# Reading a nanobody interface with a DinB-like protein

A phenylalanine sits in a loop of our target, a DinB-like domain-containing protein from Bacillaceae, with proline, leucine and charged residues nearby. What should a nanobody offer such a surface?

Target sequence: MKLQLDTSRKEVVQSVEMVSEDEMNLKPTDTTWSISQVLEHLYKTEKEITKAIHYTLTLPEQEPLPDKPIALTLDRTFKIKAKNSIVPSEKKMNKQQLLTDLESSRKELFTLIDSIPNDIDLTTRGFIHPAFKTLSLKQWIEFIGYHERRHLEQIHEIKDAVRKRNTSAQSKS

Starting nanobody: QVQLVETGGGLVQPGGSLRLSCTASGFTFSSNIMTWYRQAPGKQRELVAVINPDGDKTNYTDSVRGRFTISRDNTKNMVYLQMNSLKPEDTAVYYCNVFSSDSWGQGTQVTVSS

This is the structural model for those sequences.
């Protein structure tokens, strides 16, 4: 659980190490996000999920919830309507601040996870996801990793699109 | 209203085969991902297989990959699960579902006895 989240977070951080501040804020098209906006969406989404998990832990247990197909978050060929409820701002943000916000949101999540007694069944409580409907707390924690890895693919696509645009502009002269 | 009716379960020996069927109504079948789940006694209901709307993309949980095949017939609003090389650990009630909905049918019992 935590190991998968550590792995995906390391990959996200590594993916932007060699990205300049200007490239971080370039949008490939008027209707797509910049890398900065993807990172902002990631930490804000994680903070909201952490809050919802904390609240949901105060609720009564119910029957174990089904194991939903959350791994499909990674497979775009299934055409899942994964509209994001947390839309990033249009304000430019610097890379170091975004990395600090990502670190903070992960620390808040891990602090919450560490506070859950080992005898609590994470399948007997859950809350609604816009695409998957009711997910157990176990799967909400797992979903954070799948969601992060999907957006890591998006970061790579943005990097490629932004760099192709720059190369094309230079070679036309 | 979503209605799901699973059929085709039964008692089978290890190594045997069964084909499950699901009749679906109350939604636009051909535009939805369809899934199969199973629930063994005392266990959480788990995902088994997934098929996209067009029927050309599928995925499976690791324990059934290579043995089970999900398919669909959009003209009949039906989804199927072909189960080959059945093992005792496949014993469960099997449910179809429209993607990830919280609506369930009664399921169909599959029992693999050694």
């Amino acid at each position: 659980m935590k190991l998968q989240l550590d792995t995906s977070r390391k990959e996200v951080v590594q993916s932007v190490e060699m990205v300049s501040e200007d490239e971080m804020n370039l949008k490939p098209t008027d209707t797509t996000w910049s890398i900065s906006q993807v990172l902002e969406h990631l930490y804000k989404t994680e903070k909201e999920i952490t809050k919802a998990i904390h609240y949901t832990l105060t609720l009564p247990e119910q029957e174990p919830l089904p194991d939903k197909p959350i791994a499909l978050t990674l497979d775009r060929t299934f055409k899942i309507k994964a509209k994001n409820s947390i839309v990033p701002s249009e304000k430019k943000m610097n890379k170091q601040q975004l990395l600090t916000d990502l670190e903070s949101s992960r620390k808040e999540l891990f602090t919450l996870i560490d506070s859950i007694p080992n005898d609590i069944d994470l399948t007997t409580r859950g809350f609604i996801h816009p695409a998957f409907k009711t997910l157990s707390l176990k799967q909400w924690i797992e979903f954070i990793g799948y969601h992060e890895r999907r957006h890591l693919e998006q970061i790579h696509e943005i990097k490629d699109a932004v760099r192709k645009r720059n190369t094309s502009a230079q070679s036309k002269s | 209203q979503v209605q799901l009716v699973e059929t085709g379960g039964g008692l089978v020996q290890p190594g045997g085969s069964l084909r499950l069927s699901c009749t679906a109504s109350g939604f636009t079948f051909s535009s939805n991902i369809m899934t199969w789940y199973r629930q063994a006694p005392g266990k959480q209901r788990e995902l088994v297989a997934v098929i996209n709307p067009d029927g050309d993309k599928t995925n499976y949980t690791d324990s059934v990959r290579g043995r089970f095949t999900i398919s669909r017939d959009n003209t009949k609003n039906m989804v199927y699960l072909q189960m080959n090389s059945l093992k005792p650990e496949d014993t469960a009630v099997y449910y179809c579902n429209v993607f990830s909905s919280d609506s369930w049918g009664q399921g169909t019992q599959v029992t693999v006895s050694s």

Every structure here is predicted, and every verdict on binding is computed from those models rather than measured. Numbering runs sequentially along each chain, without an antibody scheme. Each variant mutates the working design, meaning the best nanobody so far, and is compared with it.

## 1. I33T

Q: So if we introduce I33T, does predicted binding go down?

A: Yes, it drops sharply. Binder Ile33, in the first binding loop (CDR1), rests against target Phe78. With threonine, the nanobody has no reliable placement. A smaller, more polar side chain is probably a poor partner for the aromatic ring.

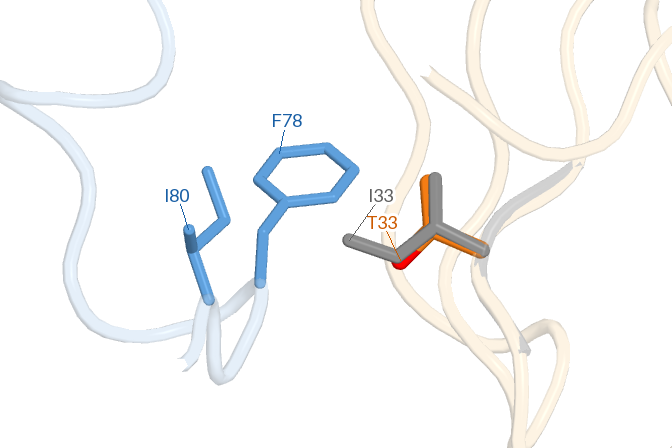
I33T overlaid on the earlier pose near target Phe78 and Ile80, with the old side chain gray, the new one orange and target residues blue. Here and below, any dashes link polar atoms that lie close in one sampled model; only those that persist from model to model count as bonds in the text.

## 2. V50D

Q: Is V50D predicted to weaken or strengthen the association?

A: It weakens it greatly in the model. Binder Val50, in CDR2, lies against target Leu72 and Phe78, and the aspartate variant yields no trustworthy complex. In this background, drawing a charge out of water toward hydrophobic neighbours seems costly.

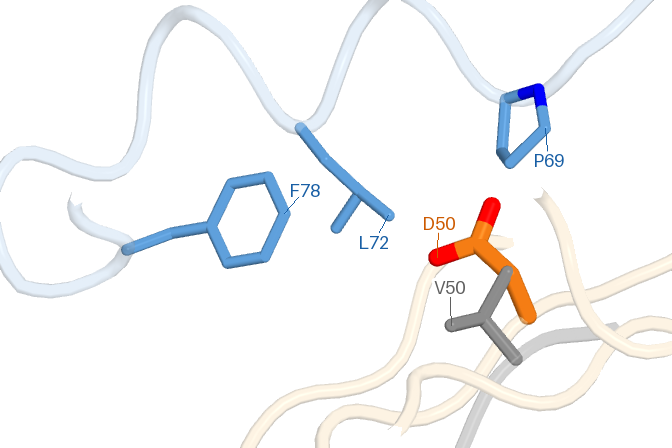
V50D beside target Pro69, Leu72 and Phe78.

## 3. D102E

Q: How does D102E fare against the working design?

A: It is predicted to fare far worse. Binder Asp102, in CDR3, forms a salt bridge with target Lys68 and a hydrogen bond with target Thr134. Glutamate keeps the charge and adds one carbon, yet the docking becomes uncertain. This suggests that the acid's reach matters.

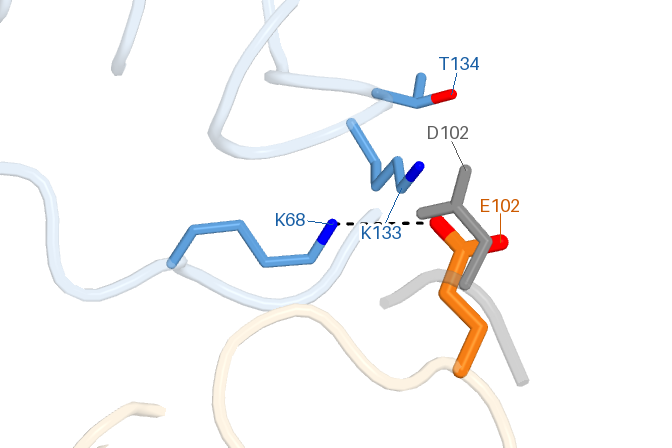
D102E with target Lys68, Lys133 and Thr134.

## 4. F99L

Q: Should we expect F99L to keep, gain or lose binding?

A: Expect a gain. Binder Phe99, in CDR3, contacts target Pro69, Ile80, Ala131 and Phe132, of which leucine retains Pro69 and Phe132.

The interface also adjusts elsewhere. Binder Ile33 reaches target Ile80, binder Tyr37 hydrogen-bonds to the backbone of target Asp67, and binder Asp102 meets target Lys133. Meanwhile, binder Gln44, Arg45 and Ser100 each lose a hydrogen bond. Perhaps the smaller hydrophobic side chain lets the surfaces settle together differently. F99L joins the working design.

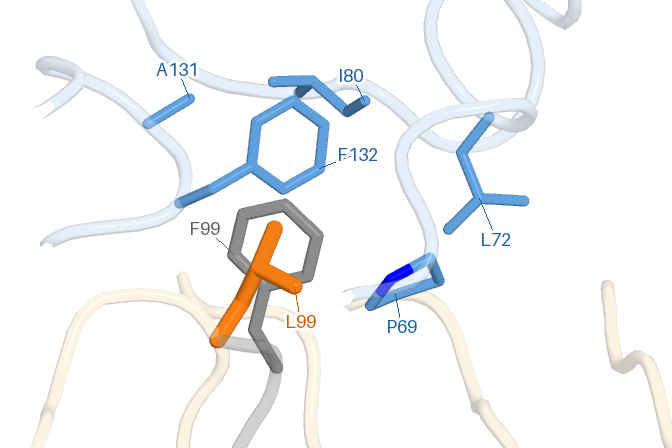
F99L among target Pro69, Leu72, Ile80, Ala131 and Phe132.

## 5. I33V

Q: Would you keep I33V or drop it?

A: Either way; predicted binding hardly shifts. Binder Ile33 touches target Phe78 and Ile80, whereas valine touches Phe78 and Leu72. Both are branched hydrocarbons that meet the ring, which may be what counts. The working design retains isoleucine.

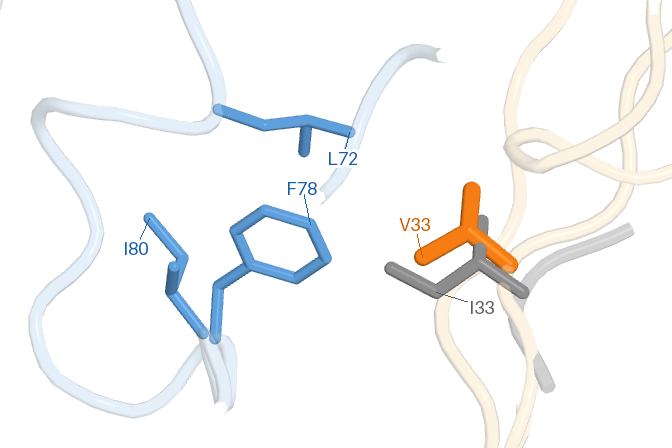
I33V beside target Leu72, Phe78 and Ile80.

## 6. V50D

Q: With binder Leu99 in place, is V50D an upgrade or a downgrade?

A: A predicted downgrade. Binder Val50 now sits against target Pro69 and Phe78, while aspartate only grazes Pro69 and Leu72. Binder Asn52 loses target Phe78, and binder Asp54 loses its salt bridge to target Lys79. Binder Ile33 trades target Ile80 for Leu72, and binder Leu99 gains target Phe78, apparently without making up the difference. The mutation is set aside.

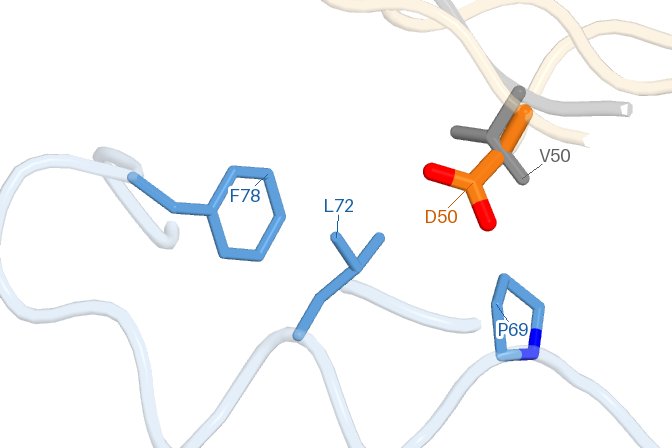
V50D with target Pro69, Leu72 and Phe78.

## 7. V50D and P53K

Q: If we introduce V50D together with P53K, does predicted binding go down?

A: No, it goes up. Binder Asp50 again only brushes target Pro69 and Leu72. Binder Pro53, in CDR2, lightly touches target Phe78 and Lys79, and its lysine replacement makes no consistent contact. The surrounding changes repeat those of V50D alone, except that binder Leu99 also reaches target Leu72.

Only P53K separates this variant from the previous one, so it helps when aspartate is present, although the contacts do not clearly say why. Replacing proline might let the loop relax. Both mutations enter the working design.

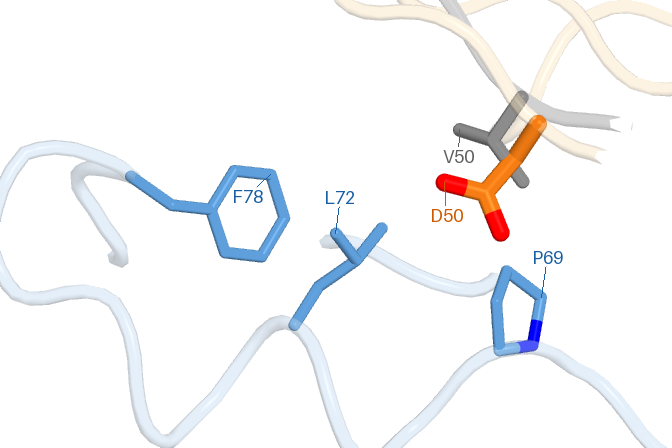
The V50D mutation of this pair, with target Pro69, Leu72 and Phe78.

## 8. D102S

Q: Does D102S weaken or strengthen the modelled association?

A: It weakens it severely. Binder Asp102 now pairs with target Lys68, lies against target Lys133 and Thr134, and hydrogen-bonds to both the backbone and side chain of that threonine. With serine, no dependable arrangement emerges. A short, neutral side chain presumably cannot sustain this network.

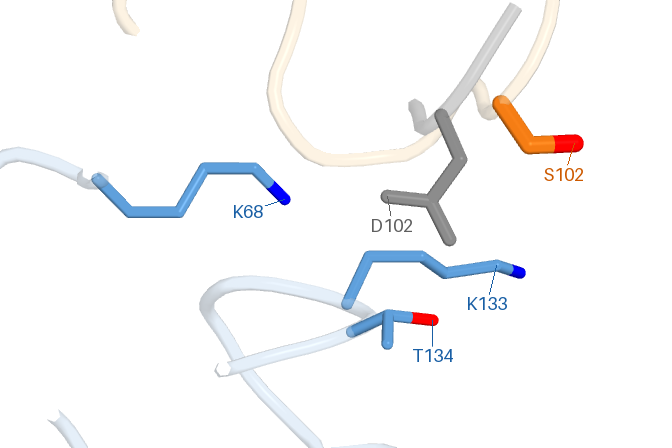
D102S overlaid on the earlier pose, with target Lys68, Lys133 and Thr134.

## 9. K57R and D102Q

Q: How does K57R with D102Q fare?

A: Far worse, by prediction. Binder Lys57, in CDR2, forms a salt bridge with target Asp75, and arginine preserves its charge. Glutamine removes the binder charge facing target Lys68. The complex is too uncertain to read new contacts, and this pair alone cannot apportion the loss.

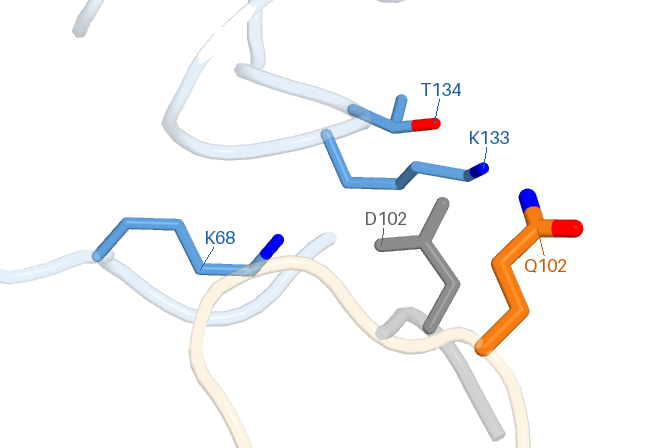
D102Q superposed on the earlier pose, near target Lys68, Lys133 and Thr134.

## 10. I33K

Q: Is I33K expected to keep, gain or lose binding?

A: It is expected to lose a great deal. Binder Ile33 now nestles against target Leu72 and Phe78, and lysine leaves the model without a convincing fit. Its charged tip is probably unwelcome on this hydrophobic patch.

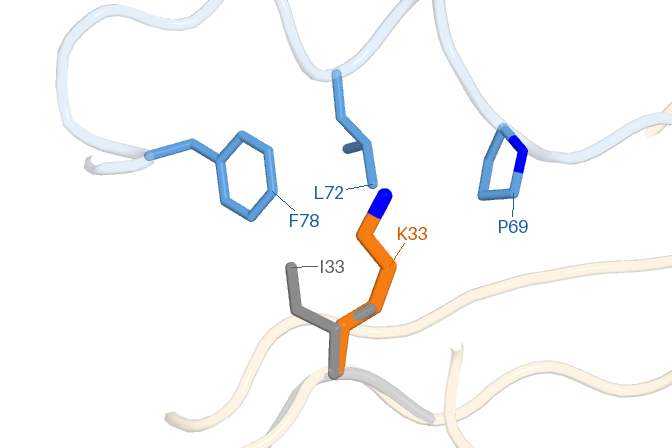
I33K overlaid on the earlier pose, with target Pro69, Leu72 and Phe78.

## 11. I33W

Q: Would you keep I33W or drop it?

A: Drop it; predicted binding suffers badly. Tryptophan offers ample hydrophobic surface to target Leu72 and Phe78, yet the nanobody can no longer be placed reliably. The double ring may simply be too bulky for the space isoleucine occupies.

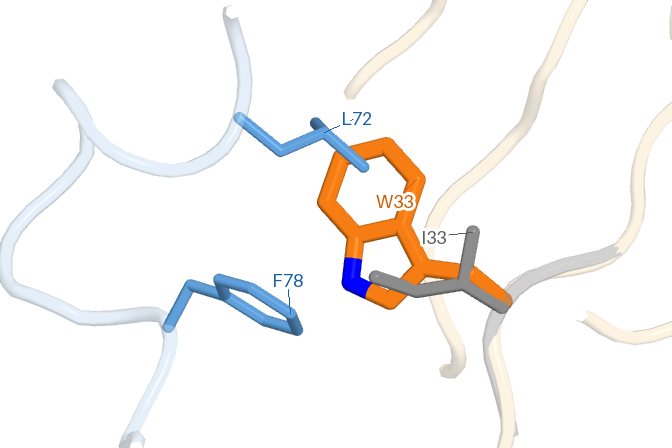
I33W laid onto the earlier pose, beside target Leu72 and Phe78.

## 12. L99G

Q: For binding, is L99G an upgrade or a downgrade?

A: A large predicted downgrade. Binder Leu99 contacts target Pro69, Leu72, Phe78 and Phe132, linking separate stretches of the target chain. The glycine variant gives no credible docking. Removing the side chain likely leaves a gap and may also loosen CDR3.

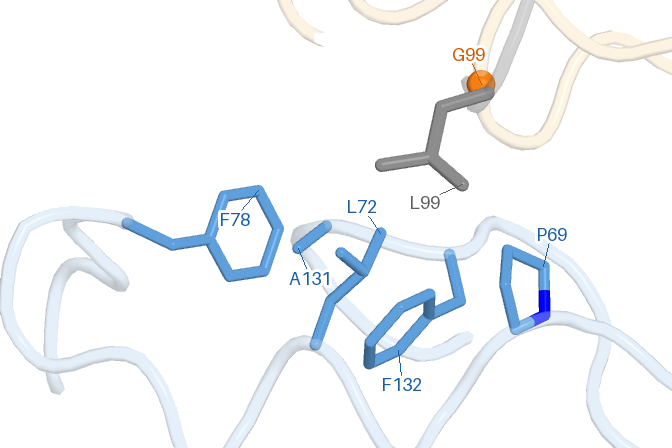
L99G overlaid on the earlier pose, among target Pro69, Leu72, Phe78, Ala131 and Phe132.

## 13. T35I and D102N

Q: So if we introduce T35I and D102N, does computed binding go down?

A: Yes, steeply. In CDR1, binder Ile35 presses against target Pro69, which threonine only skims. Binder Asn102, however, holds none of aspartate's contacts steadily. Binder Leu47 and Leu99 pick up target Lys68, while Leu99 leaves target Leu72 and Phe78, and binder Ile33 also leaves Leu72. The missing charge is a plausible cause, but neither mutation is tested alone.

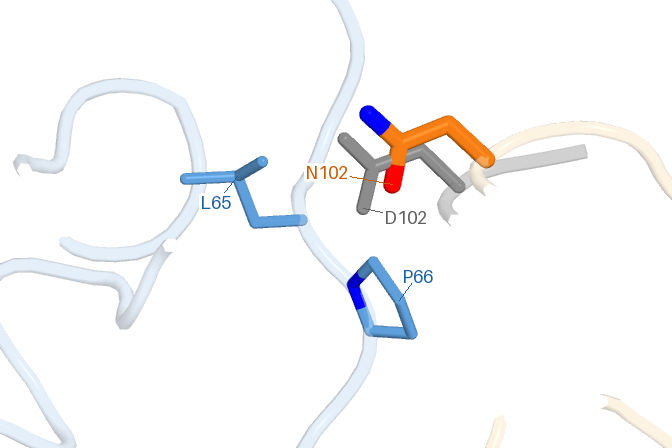
D102N with the earlier binder laid onto the new pose, near target Leu65 and Pro66.

## 14. S101T and D102A

Q: Do S101T and D102A together weaken or strengthen the association?

A: They are predicted to weaken it greatly. Binder Ser101, in CDR3, has only glancing contact with target Lys68 and Lys133, and alanine cannot supply the polar bonds of binder Asp102. No clear binding mode remains. Losing the acid could explain this, though threonine may contribute.

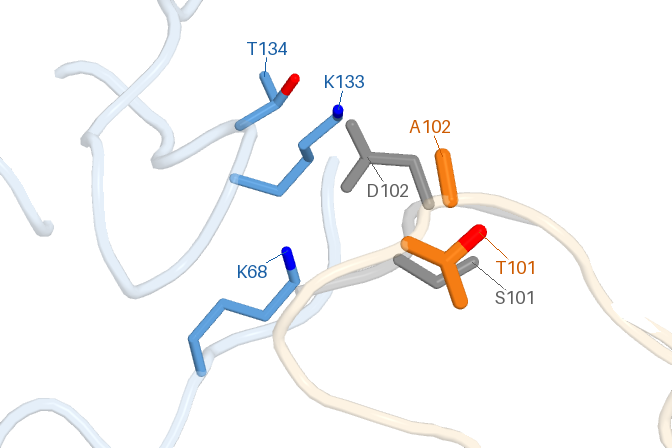
S101T and D102A overlaid on the earlier pose, with target Lys68, Lys133 and Thr134.

## 15. D102Q

Q: How does D102Q fare on its own?

A: Far worse in the prediction. Glutamine can form hydrogen bonds, but it is longer than aspartate and cannot make a salt bridge with target Lys68. The placement is again unreliable, so this mutation is enough for a large predicted loss without K57R.

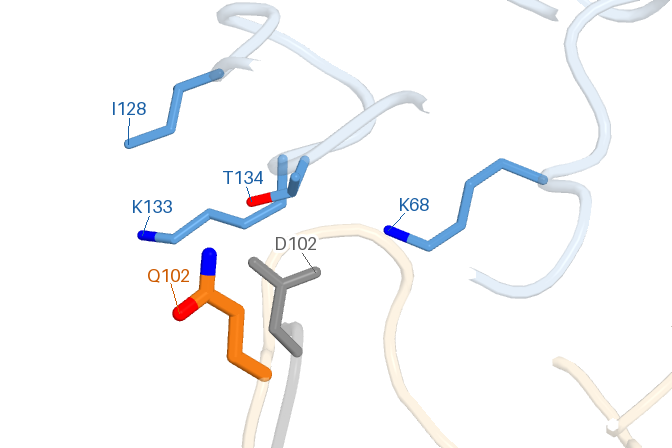
D102Q laid onto the earlier pose, with target Lys68, Ile128, Lys133 and Thr134.

## 16. L99A

Q: Do we expect L99A to keep, gain or lose binding?

A: Expect a heavy loss. Where leucine spans target Pro69, Leu72, Phe78 and Phe132, alanine offers only a methyl group, and the model finds no secure fit. Since alanine lacks glycine's unusual flexibility, missing hydrophobic bulk is the simpler explanation for both results.

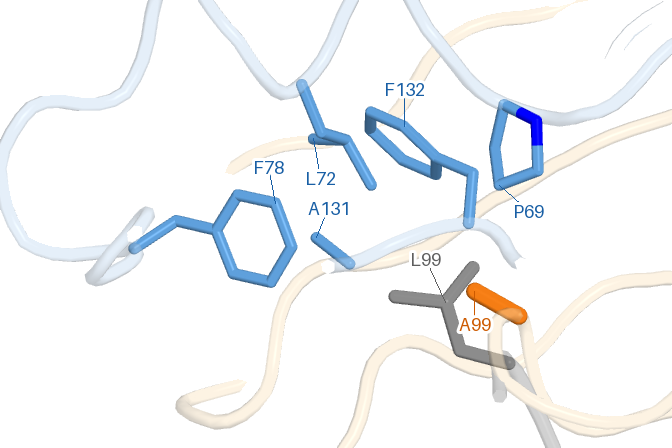
L99A among target Pro69, Leu72, Phe78, Ala131 and Phe132.

## 17. N59Y and D102N

Q: Would you keep or drop the variant with N59Y and D102N?

A: Drop it; modelled binding suffers greatly. Binder Asn59, in CDR2, scarcely reaches target Leu72, and the new complex is too doubtful to show what tyrosine does. At binder position 102, asparagine resembles aspartate in shape but offers target Lys68 no charge. That fits the earlier losses without isolating the cause.

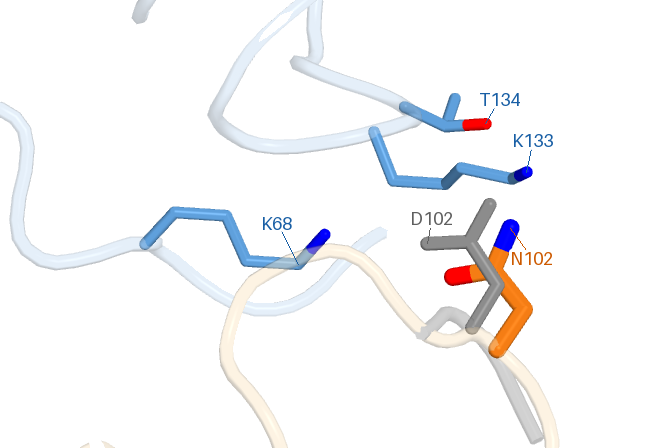
D102N superposed on the earlier pose, with target Lys68, Lys133 and Thr134.

## 18. S100T

Q: Is S100T an upgrade or a downgrade?

A: A predicted upgrade. At this CDR3 position, serine and threonine both merely brush target Ala131 and Lys133, and the mutation costs binder Leu99 its contact with target Leu72. The contacts do not explain the gain, though threonine's branching might steady the loop. S100T is carried forward.

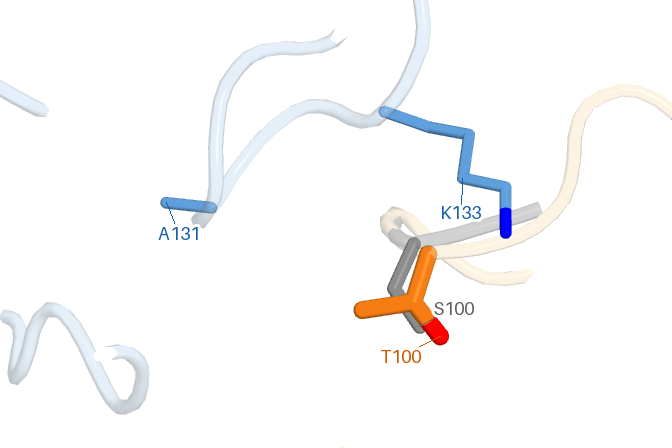
S100T beside target Ala131 and Lys133.

## What does this target want?

The best design overall carries V50D, P53K, F99L and S100T. It is predicted to bind far better than the starting nanobody, with moderate confidence in the modelled interface.

Final nanobody: QVQLVETGGGLVQPGGSLRLSCTASGFTFSSNIMTWYRQAPGKQRELVADINKDGDKTNYTDSVRGRFTISRDNTKNMVYLQMNSLKPEDTAVYYCNVLTSDSWGQGTQVTVSS

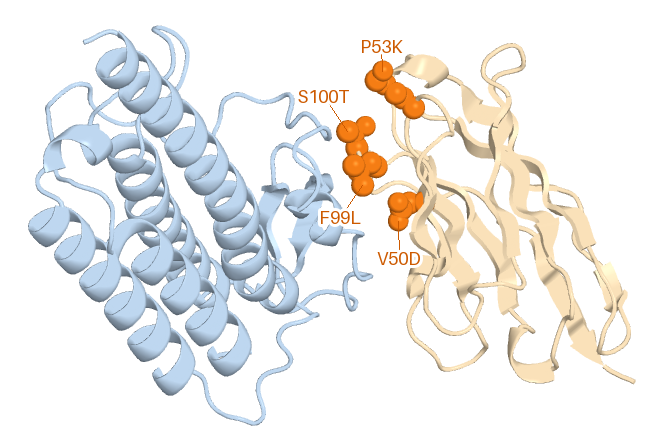
The whole final complex, with the target pale blue, the binder pale orange and side chains that differ from the start as orange spheres.

The predictions favor medium-sized, branched hydrophobic side chains at two binder positions: isoleucine or valine at 33, against target Leu72 and Phe78, and leucine at 99, against target Pro69, Phe78 and Phe132. They also favor aspartate at binder position 102, whose charge and length appear suited to target Lys68 and Thr134.

Around these, binder Lys57 pairs with target Asp75. The binder's framework contributes too, though it is never mutated here: Tyr37 meets target Pro66 and Asp67, Gln44 meets target Pro64, and Leu47 meets target Pro69. Binder Thr100 and the Asp50–Lys53 combination are favored despite little direct contact.

In the binder, the predictions argue against polar, charged or very bulky residues at 33, tiny residues at 99, and aspartate at 50 without Lys53. They also disfavor every tested replacement of Asp102, even glutamate.